Client: What surface does this nanobody cover on its target, a calcineurin-like phosphoesterase domain-containing protein from Desulforamulus ferrireducens?

Target: MLGRIFIPPTLLESTEKKVLHLSDTPTTLYPAIQQLISSLKPDVVIHTGDLADDIKLENNPHLLAYYSRSIVPLLAALENSQAEQLFIVPGNHDHVDVITQHIQKIELLPEGSQLQIGCSTFGLAHRLKKLPQQAEFHLYGHNFRQPLHEQQDAHYLNGLNHIHVILLPSNRIFKISYPWSTNHDRRMTKNLPKTI

Starting nanobody: QVQLVETGGGLVQAGGSLRLSCAASGSIFNLRVAGWFRQAPGKEREFVATISLRFDVTYYADSVKGRFTISRDNGKNMVYLQMHSLKPEDTAIYYCAATWKYIGPRPEYFDYWGQGTQVTVSS

Backbone model:
Amino acid sequence: MLGRIFIPPTLLESTEKKVLHLSDTPTTLYPAIQQLISSLKPDVVIHTGDLADDIKLENNPHLLAYYSRSIVPLLAALENSQAEQLFIVPGNHDHVDVITQHIQKIELLPEGSQLQIGCSTFGLAHRLKKLPQQAEFHLYGHNFRQPLHEQQDAHYLNGLNHIHVILLPSNRIFKISYPWSTNHDRRMTKNLPKTI
Amino acid sequence: QVQLVETGGGLVQAGGSLRLSCAASGSIFNLRVAGWFRQAPGKEREFVATISLRFDVTYYADSVKGRFTISRDNGKNMVYLQMHSLKPEDTAIYYCAATWKYIGPRPEYFDYWGQGTQVTVSS
Repeated sequence: MLGRIFIPPTLLESTEKKVLHLSDTPTTLYPAIQQLISSLKPDVVIHTGDLADDIKLENNPHLLAYYSRSIVPLLAALENSQAEQLFIVPGNHDHVDVITQHIQKIELLPEGSQLQIGCSTFGLAHRLKKLPQQAEFHLYGHNFRQPLHEQQDAHYLNGLNHIHVILLPSNRIFKISYPWSTNHDRRMTKNLPKTI
Repeated sequence: QVQLVETGGGLVQAGGSLRLSCAASGSIFNLRVAGWFRQAPGKEREFVATISLRFDVTYYADSVKGRFTISRDNGKNMVYLQMHSLKPEDTAIYYCAATWKYIGPRPEYFDYWGQGTQVTVSS
């Protein structure tokens, strides 16, 4: 029960294309993500970076081997899903060479990438400032910063704040809460155990 | 096993346009990403643009955003670079590149390269 992601029944019952957005995921969240993907059956999954956010790899480069082992369950959950499109935008706490060793269907995208899903345009970045100039949906993470000036008729969705599910073609947005412990797990990485 | 051949380079006046083409042949079914790089005399090869070959996800260098467009043929054997508002600093040899994995816009991550085509922009 604790650490579960609650999915609104109307979302589960929808026949529309489901775009799932995640970001800045601590390793403790991975079982809940696997359950979410199995229940929701998203058509597209987009992770906007920091796959093992509790490790804070940029600040702890000596933990690279631990990072490499730790991301495997998440990548496997994505790779084994029914999603037709799988994207990761690596964050500042990610290591691209290590990620590529574990993926086949997943596409790695640089910050500022644009794509079209159905009739809707998506701008993807880890950091807000790296988002492309024009898109209907801007997906990002990294920190709690908000845009100073938003593009008219665009949605800015910070995956640090919420899990997002976007229904296409209706463009309905569901903002789903992360488990209550998620922000604590993100902030505790500086005190990782000495023995790993 | 993969051959990439660029065409469409040439001499153009500043403000002009060119369209580069890259034809791919050989064992191409596993390719995931195609891109364009360029190299000016005395400089290192630099990123211009990439496109994912499954979903047409695009990414551009800051220096070319809004002026250049990468695209591909529906048949998936051709990649294009449409260049508008050309500047003298765009003068370079332009290389088509491809890889079976996309791990960033750095030249070291691309497995296959064309021979290059010269683009010269006169002032």

Consultant: It covers a stretch of loop and strand running from the target's Gln104 to Leu115, a neighbouring strand carrying Phe87, and a helix at Val96. Numbering is sequential along each chain, rather than following an antibody scheme. All structures and outcomes here are computed, not measured.

Client: What does V57A do in the binder's CDR2?

Consultant: It is predicted to strengthen binding greatly. Val57 lies against the target's Phe87, Leu109 and Leu115, while alanine keeps only Leu109. The smaller side chain may let the loop settle more comfortably on this hydrophobic patch. The edit is carried forward.

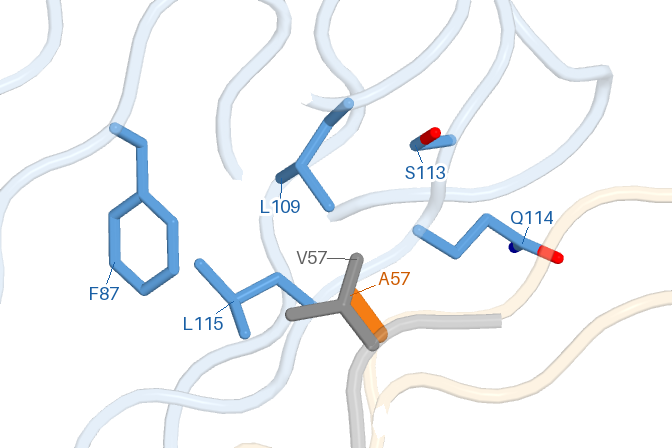
V57A near the target's Phe87, Leu109 and Leu115, with the old side chain gray, the new one orange and target residues blue. Throughout, dashed lines are the polar contacts of just the one model drawn; a bond that most other predictions lack is treated as absent in the text.

Client: And T99S, in CDR3?

Consultant: This design scores above the best design so far and replaces it. Neither threonine nor serine makes lasting contact with the target, but the binder's Tyr102 gains contact with the target's Leu109, suggesting an indirect adjustment of CDR3.

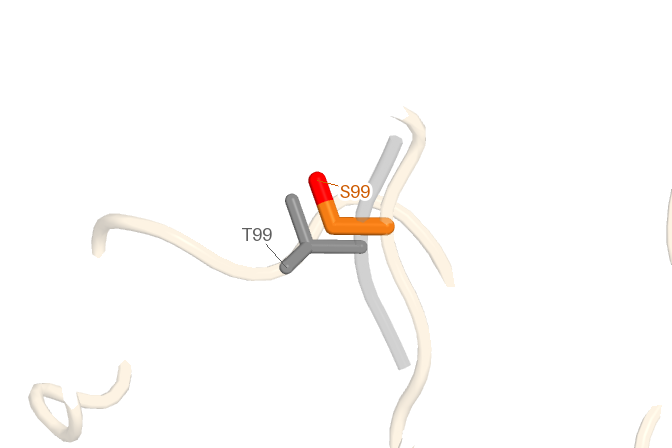
T99S, with no target residue close enough to draw.

Client: What about T58A in CDR2?

Consultant: It is predicted to weaken binding sharply, so threonine stays. The backbone hydrogen bond to the target's Gln114 survives, leaving the drop unexplained by contacts. The polar side chain may help support this strand-like pairing.

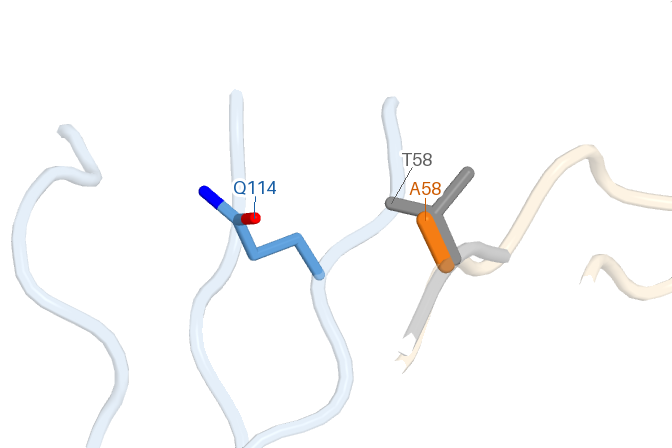
T58A beside the target's Gln114.

Client: How does P105F fare in CDR3?

Consultant: It scores far below the best design so far. Both residues rest against the target's Pro110, and the binder's Ala57 even gains contact with the target's Leu115. Proline's rigid ring may hold a loop shape that phenylalanine cannot.

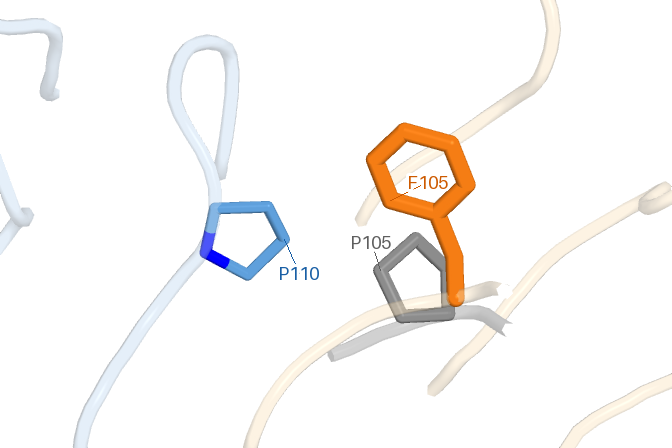
P105F beside the target's Pro110.

Client: What happens with R54Y in CDR2?

Consultant: Binding is predicted to weaken severely. Arg54 hydrogen-bonds to the backbone of the target's Lys105 and forms a salt bridge with its Glu107. Tyrosine lacks the positive charge for that pairing, and the variant has no reliable placement on the target.

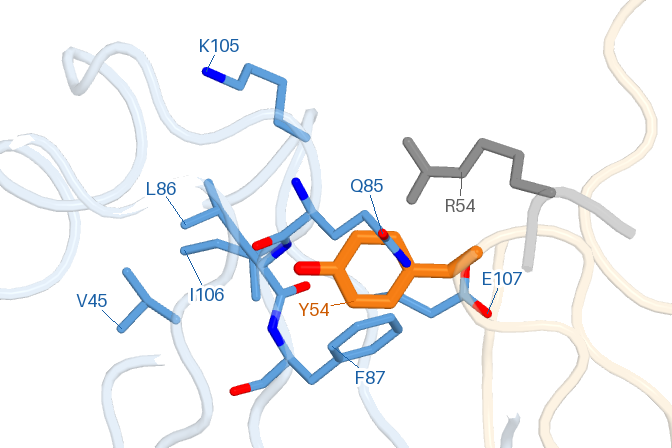
R54Y laid onto the earlier design's pose, near the target's Lys105, Ile106 and Glu107.

Client: And S52M, in the same loop?

Consultant: It is predicted to impair binding greatly. Ser52 hydrogen-bonds to the target's Glu107, whereas methionine only grazes Glu107, Leu108 and Leu109. The binder shifts, its Tyr102 leaving the target's Leu109 and its Ile103 leaving the target's Thr100. A long nonpolar side chain probably fits this polar spot poorly.

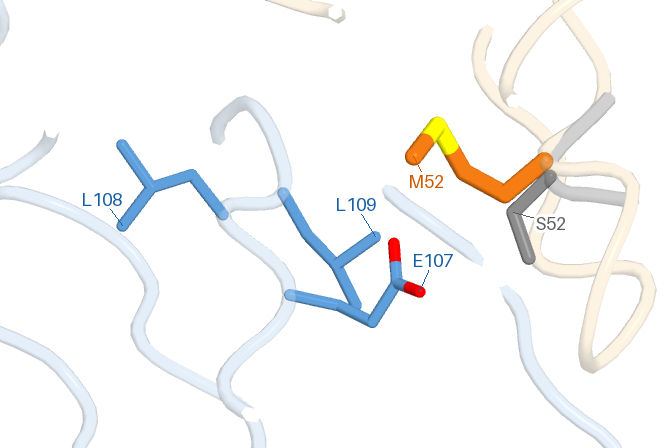
S52M near the target's Glu107, Leu108 and Leu109.

Client: What does Y59D do in CDR2?

Consultant: The design scores far below the best design so far. Tyr59 spreads its ring over the target's Pro110, Glu111 and Gly112; with aspartate, no dependable binding arrangement emerges. Losing that flat surface and bringing negative charge near Glu111 could both contribute.

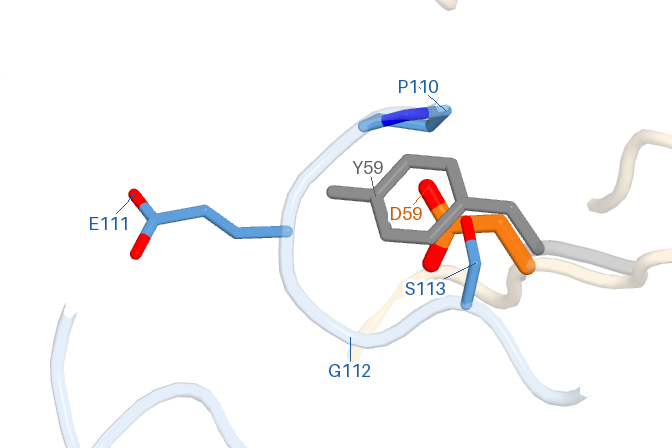
Y59D near the target's Pro110, Glu111 and Gly112.

Client: How about R54S+T58P?

Consultant: The pair is predicted to weaken binding drastically, and the binder's placement becomes uncertain. Serine cannot replace arginine's salt bridge to the target's Glu107, and proline has no backbone NH to offer the target's Gln114. Either could matter, and their effects cannot be separated.

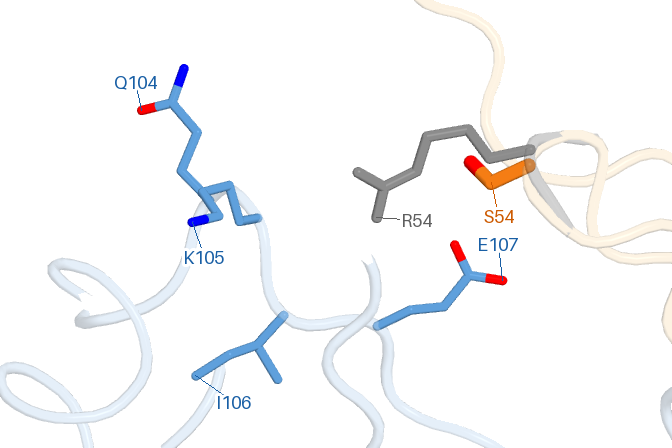
R54S laid onto the earlier design's pose, near the target's Lys105 and Glu107.

Client: And T58N?

Consultant: It scores about level with the best design so far and is not adopted. The backbone bond to the target's Gln114 persists. The binder's Asp56 gains packing and a backbone hydrogen bond with the target's Gln116, and its Ala57 reaches the target's Leu115, without net benefit. Compared with alanine, this suggests that polarity helps at 58.

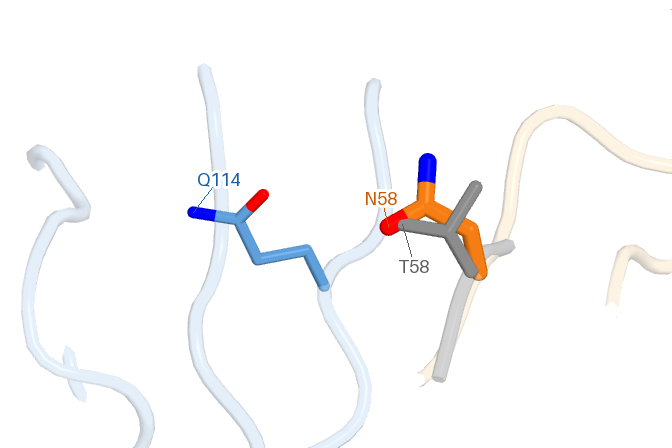
T58N beside the target's Gln114.

Client: What does Y102N do in CDR3?

Consultant: It is predicted to impair binding. Tyr102 lies against the target's Leu109 and Pro110, while asparagine instead touches and hydrogen-bonds to its Glu107. That bond apparently does not make up for tyrosine's fit, even with the binder's Ala57 reaching the target's Leu115.

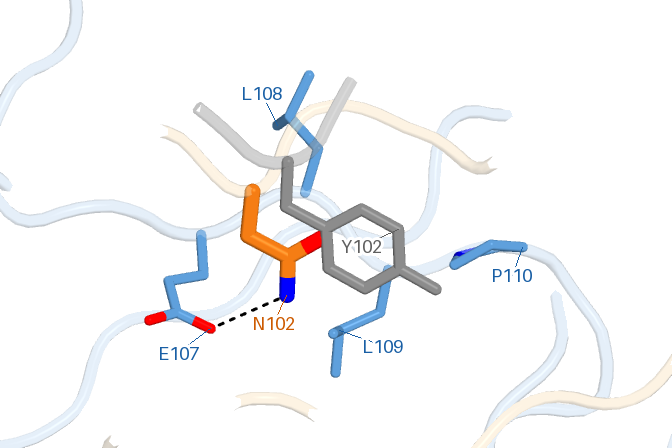
Y102N near the target's Glu107, Leu109 and Pro110.

Client: And F55N in CDR2?

Consultant: This scores far below the best design so far. Phe55 nestles against the target's Gln85, Phe87 and Glu107, and the asparagine variant cannot be placed with confidence. A small amide is probably a poor substitute for a broad hydrophobic ring beside Phe87.

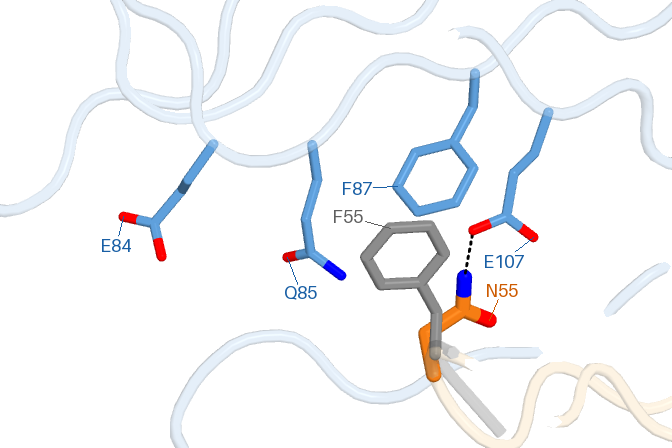
F55N near the target's Gln85, Phe87 and Glu107.

Client: What comes of Y59F?

Consultant: Predicted binding is essentially unchanged, and tyrosine stays. Phenylalanine covers the target's Pro110, Glu111 and Gly112 as before, and also touches its Ser113. Taken with the aspartate result, this suggests that the ring matters and the hydroxyl is dispensable.

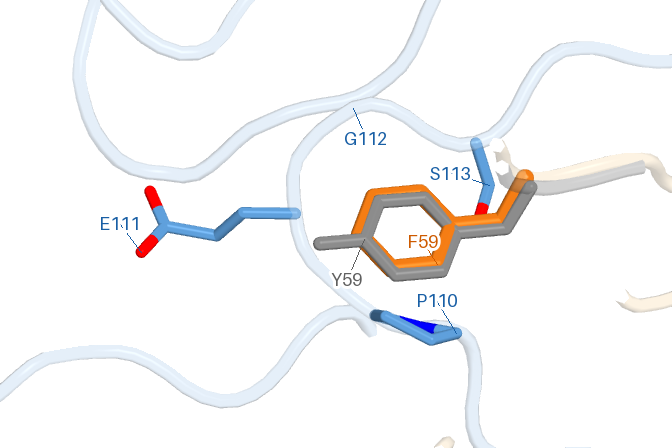
Y59F beside the target's Pro110, Glu111, Gly112 and Ser113.

Client: How does R54L+I103L fare?

Consultant: Together they are predicted to impair binding severely. Leu54 merely brushes the target's Glu107, without arginine's salt bridge or backbone bond. In CDR3, Leu103 loses isoleucine's contact with the target's Val96 and Thr100. The charge loss fits the earlier results at 54, but neither edit is isolated.

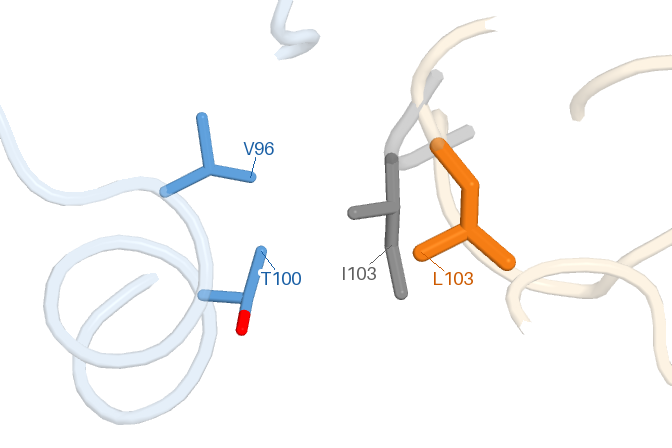
I103L near the target's Val96 and Thr100.

Client: What about A57L?

Consultant: It is predicted to weaken binding greatly. Ala57 sits against the target's Leu109, while the leucine variant has no trustworthy pose. With alanine outscoring both valine and leucine, space here seems tight.

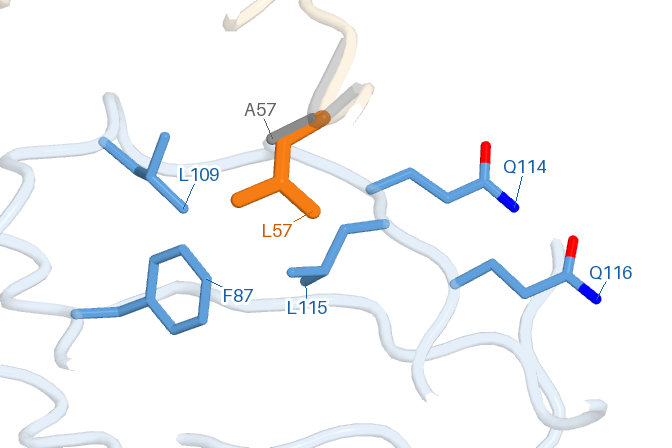
A57L laid onto the earlier design's pose, near the target's Phe87, Leu109 and Leu115.

Client: And G104T+Y109R in CDR3?

Consultant: This design scores above the best design so far, and both edits are kept. Thr104 lightly touches the target's Val96, where glycine has no stable contact. The binder's Tyr109 only skims the target's Asp97, but arginine forms a salt bridge with it. That charge pairing is a plausible cause, though the credit cannot be assigned to either edit alone.

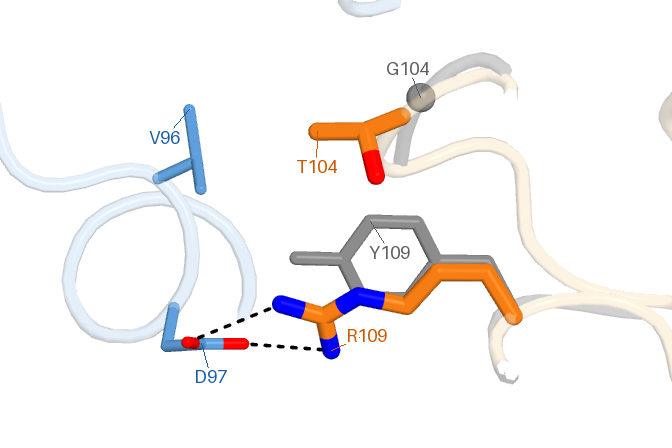
Y109R and G104T near the target's Val96 and Asp97.

Client: What does F29S+V33A do in CDR1?

Consultant: It scores about the same as the best design so far and is not kept. Neither position holds contact with the target, before or after. Elsewhere, the binder's Tyr102 trades the target's Leu109 and Pro110 for Val96 and Leu108, its Ile103 leaves Val96, and its Ala57 gains Leu115. These changes may roughly cancel.

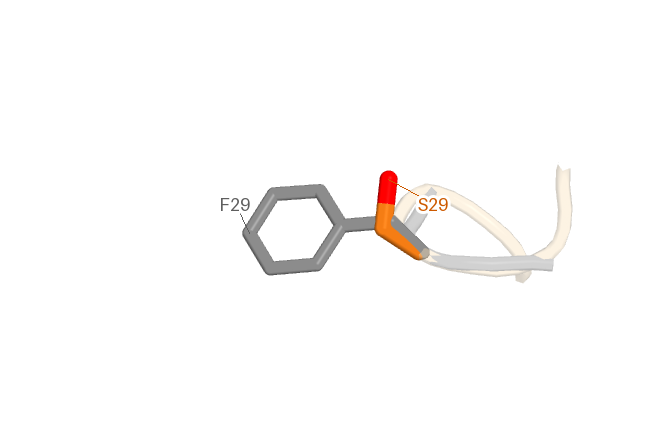
F29S, with no target residue near enough to show.

Client: How about F29S+Y102F?

Consultant: The combination is predicted to weaken binding. Position 29 stays clear of the target, while Phe102 loses tyrosine's hold on the target's Leu109 and Pro110. The hydroxyl may help position the ring, but F29S could also contribute.

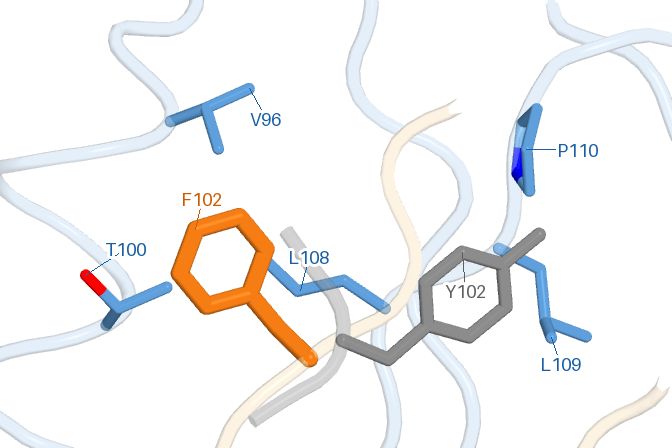
Y102F near the target's Val96, Leu109 and Pro110.

Client: And R54D?

Consultant: It scores far below the best design so far, with no convincing pose. Aspartate gives up arginine's bonds to the target's Lys105 backbone and Glu107, and probably repels that glutamate too.

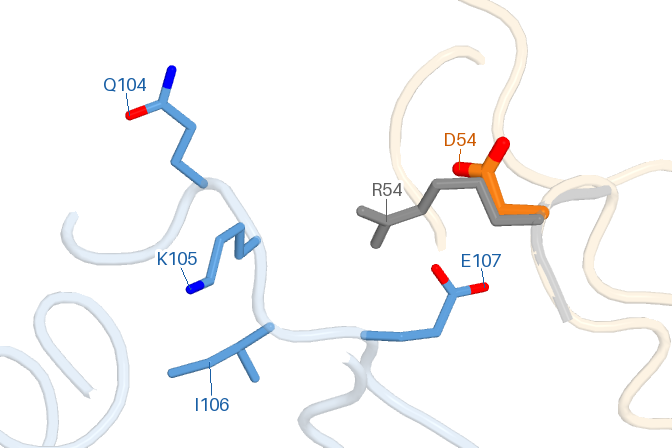
R54D laid onto the earlier design's pose, near the target's Lys105 and Glu107.

Client: Which design is best overall?

Consultant: The one carrying V57A+T99S+G104T+Y109R. It scores far above the starting nanobody, and its interface is predicted with confidence.

Final nanobody: QVQLVETGGGLVQAGGSLRLSCAASGSIFNLRVAGWFRQAPGKEREFVATISLRFDATYYADSVKGRFTISRDNGKNMVYLQMHSLKPEDTAIYYCAASWKYITPRPERFDYWGQGTQVTVSS

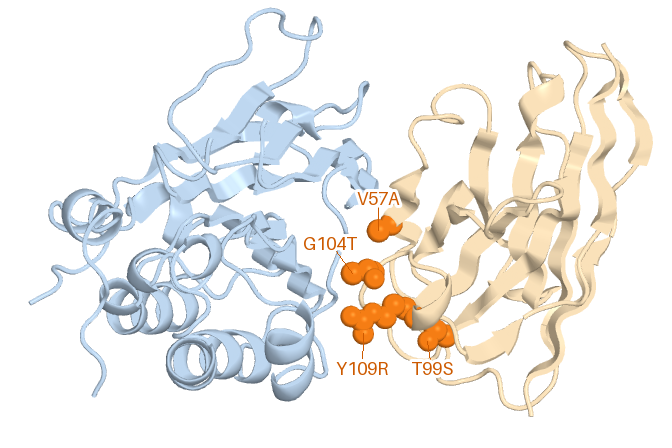
The final complex, with the target pale blue, the binder pale orange and side chains that differ from the start as orange spheres.

Client: So what does this target want from a binder?

Consultant: The predictions favor a closely fitted CDR2. The target's Glu107 is best met by a small hydrogen-bonding serine at binder position 52 and a positive arginine at 54. Phenylalanine at 55 suits the target's Phe87, and a small alanine at 57 suits its Leu109. Threonine or asparagine works at 58, along the target's Gln114, and either tyrosine or phenylalanine at 59 covers its Pro110 to Gly112.

In CDR3, they favor Ser99, with Tyr102 and Pro105 around the target's Pro110. On the target's helix, the best design sets Ile103 against Val96 and Thr100, and pairs Arg109, introduced together with Thr104, with Asp97. The binder's Arg32 also hydrogen-bonds to the target's Gln104 backbone, though no edit tests it.

The predictions argue against bulk at binder positions 52 and 57, neutral or acidic residues at 54, losing the rings at 55 and 59, alanine at 58, and replacing Tyr102 or Pro105.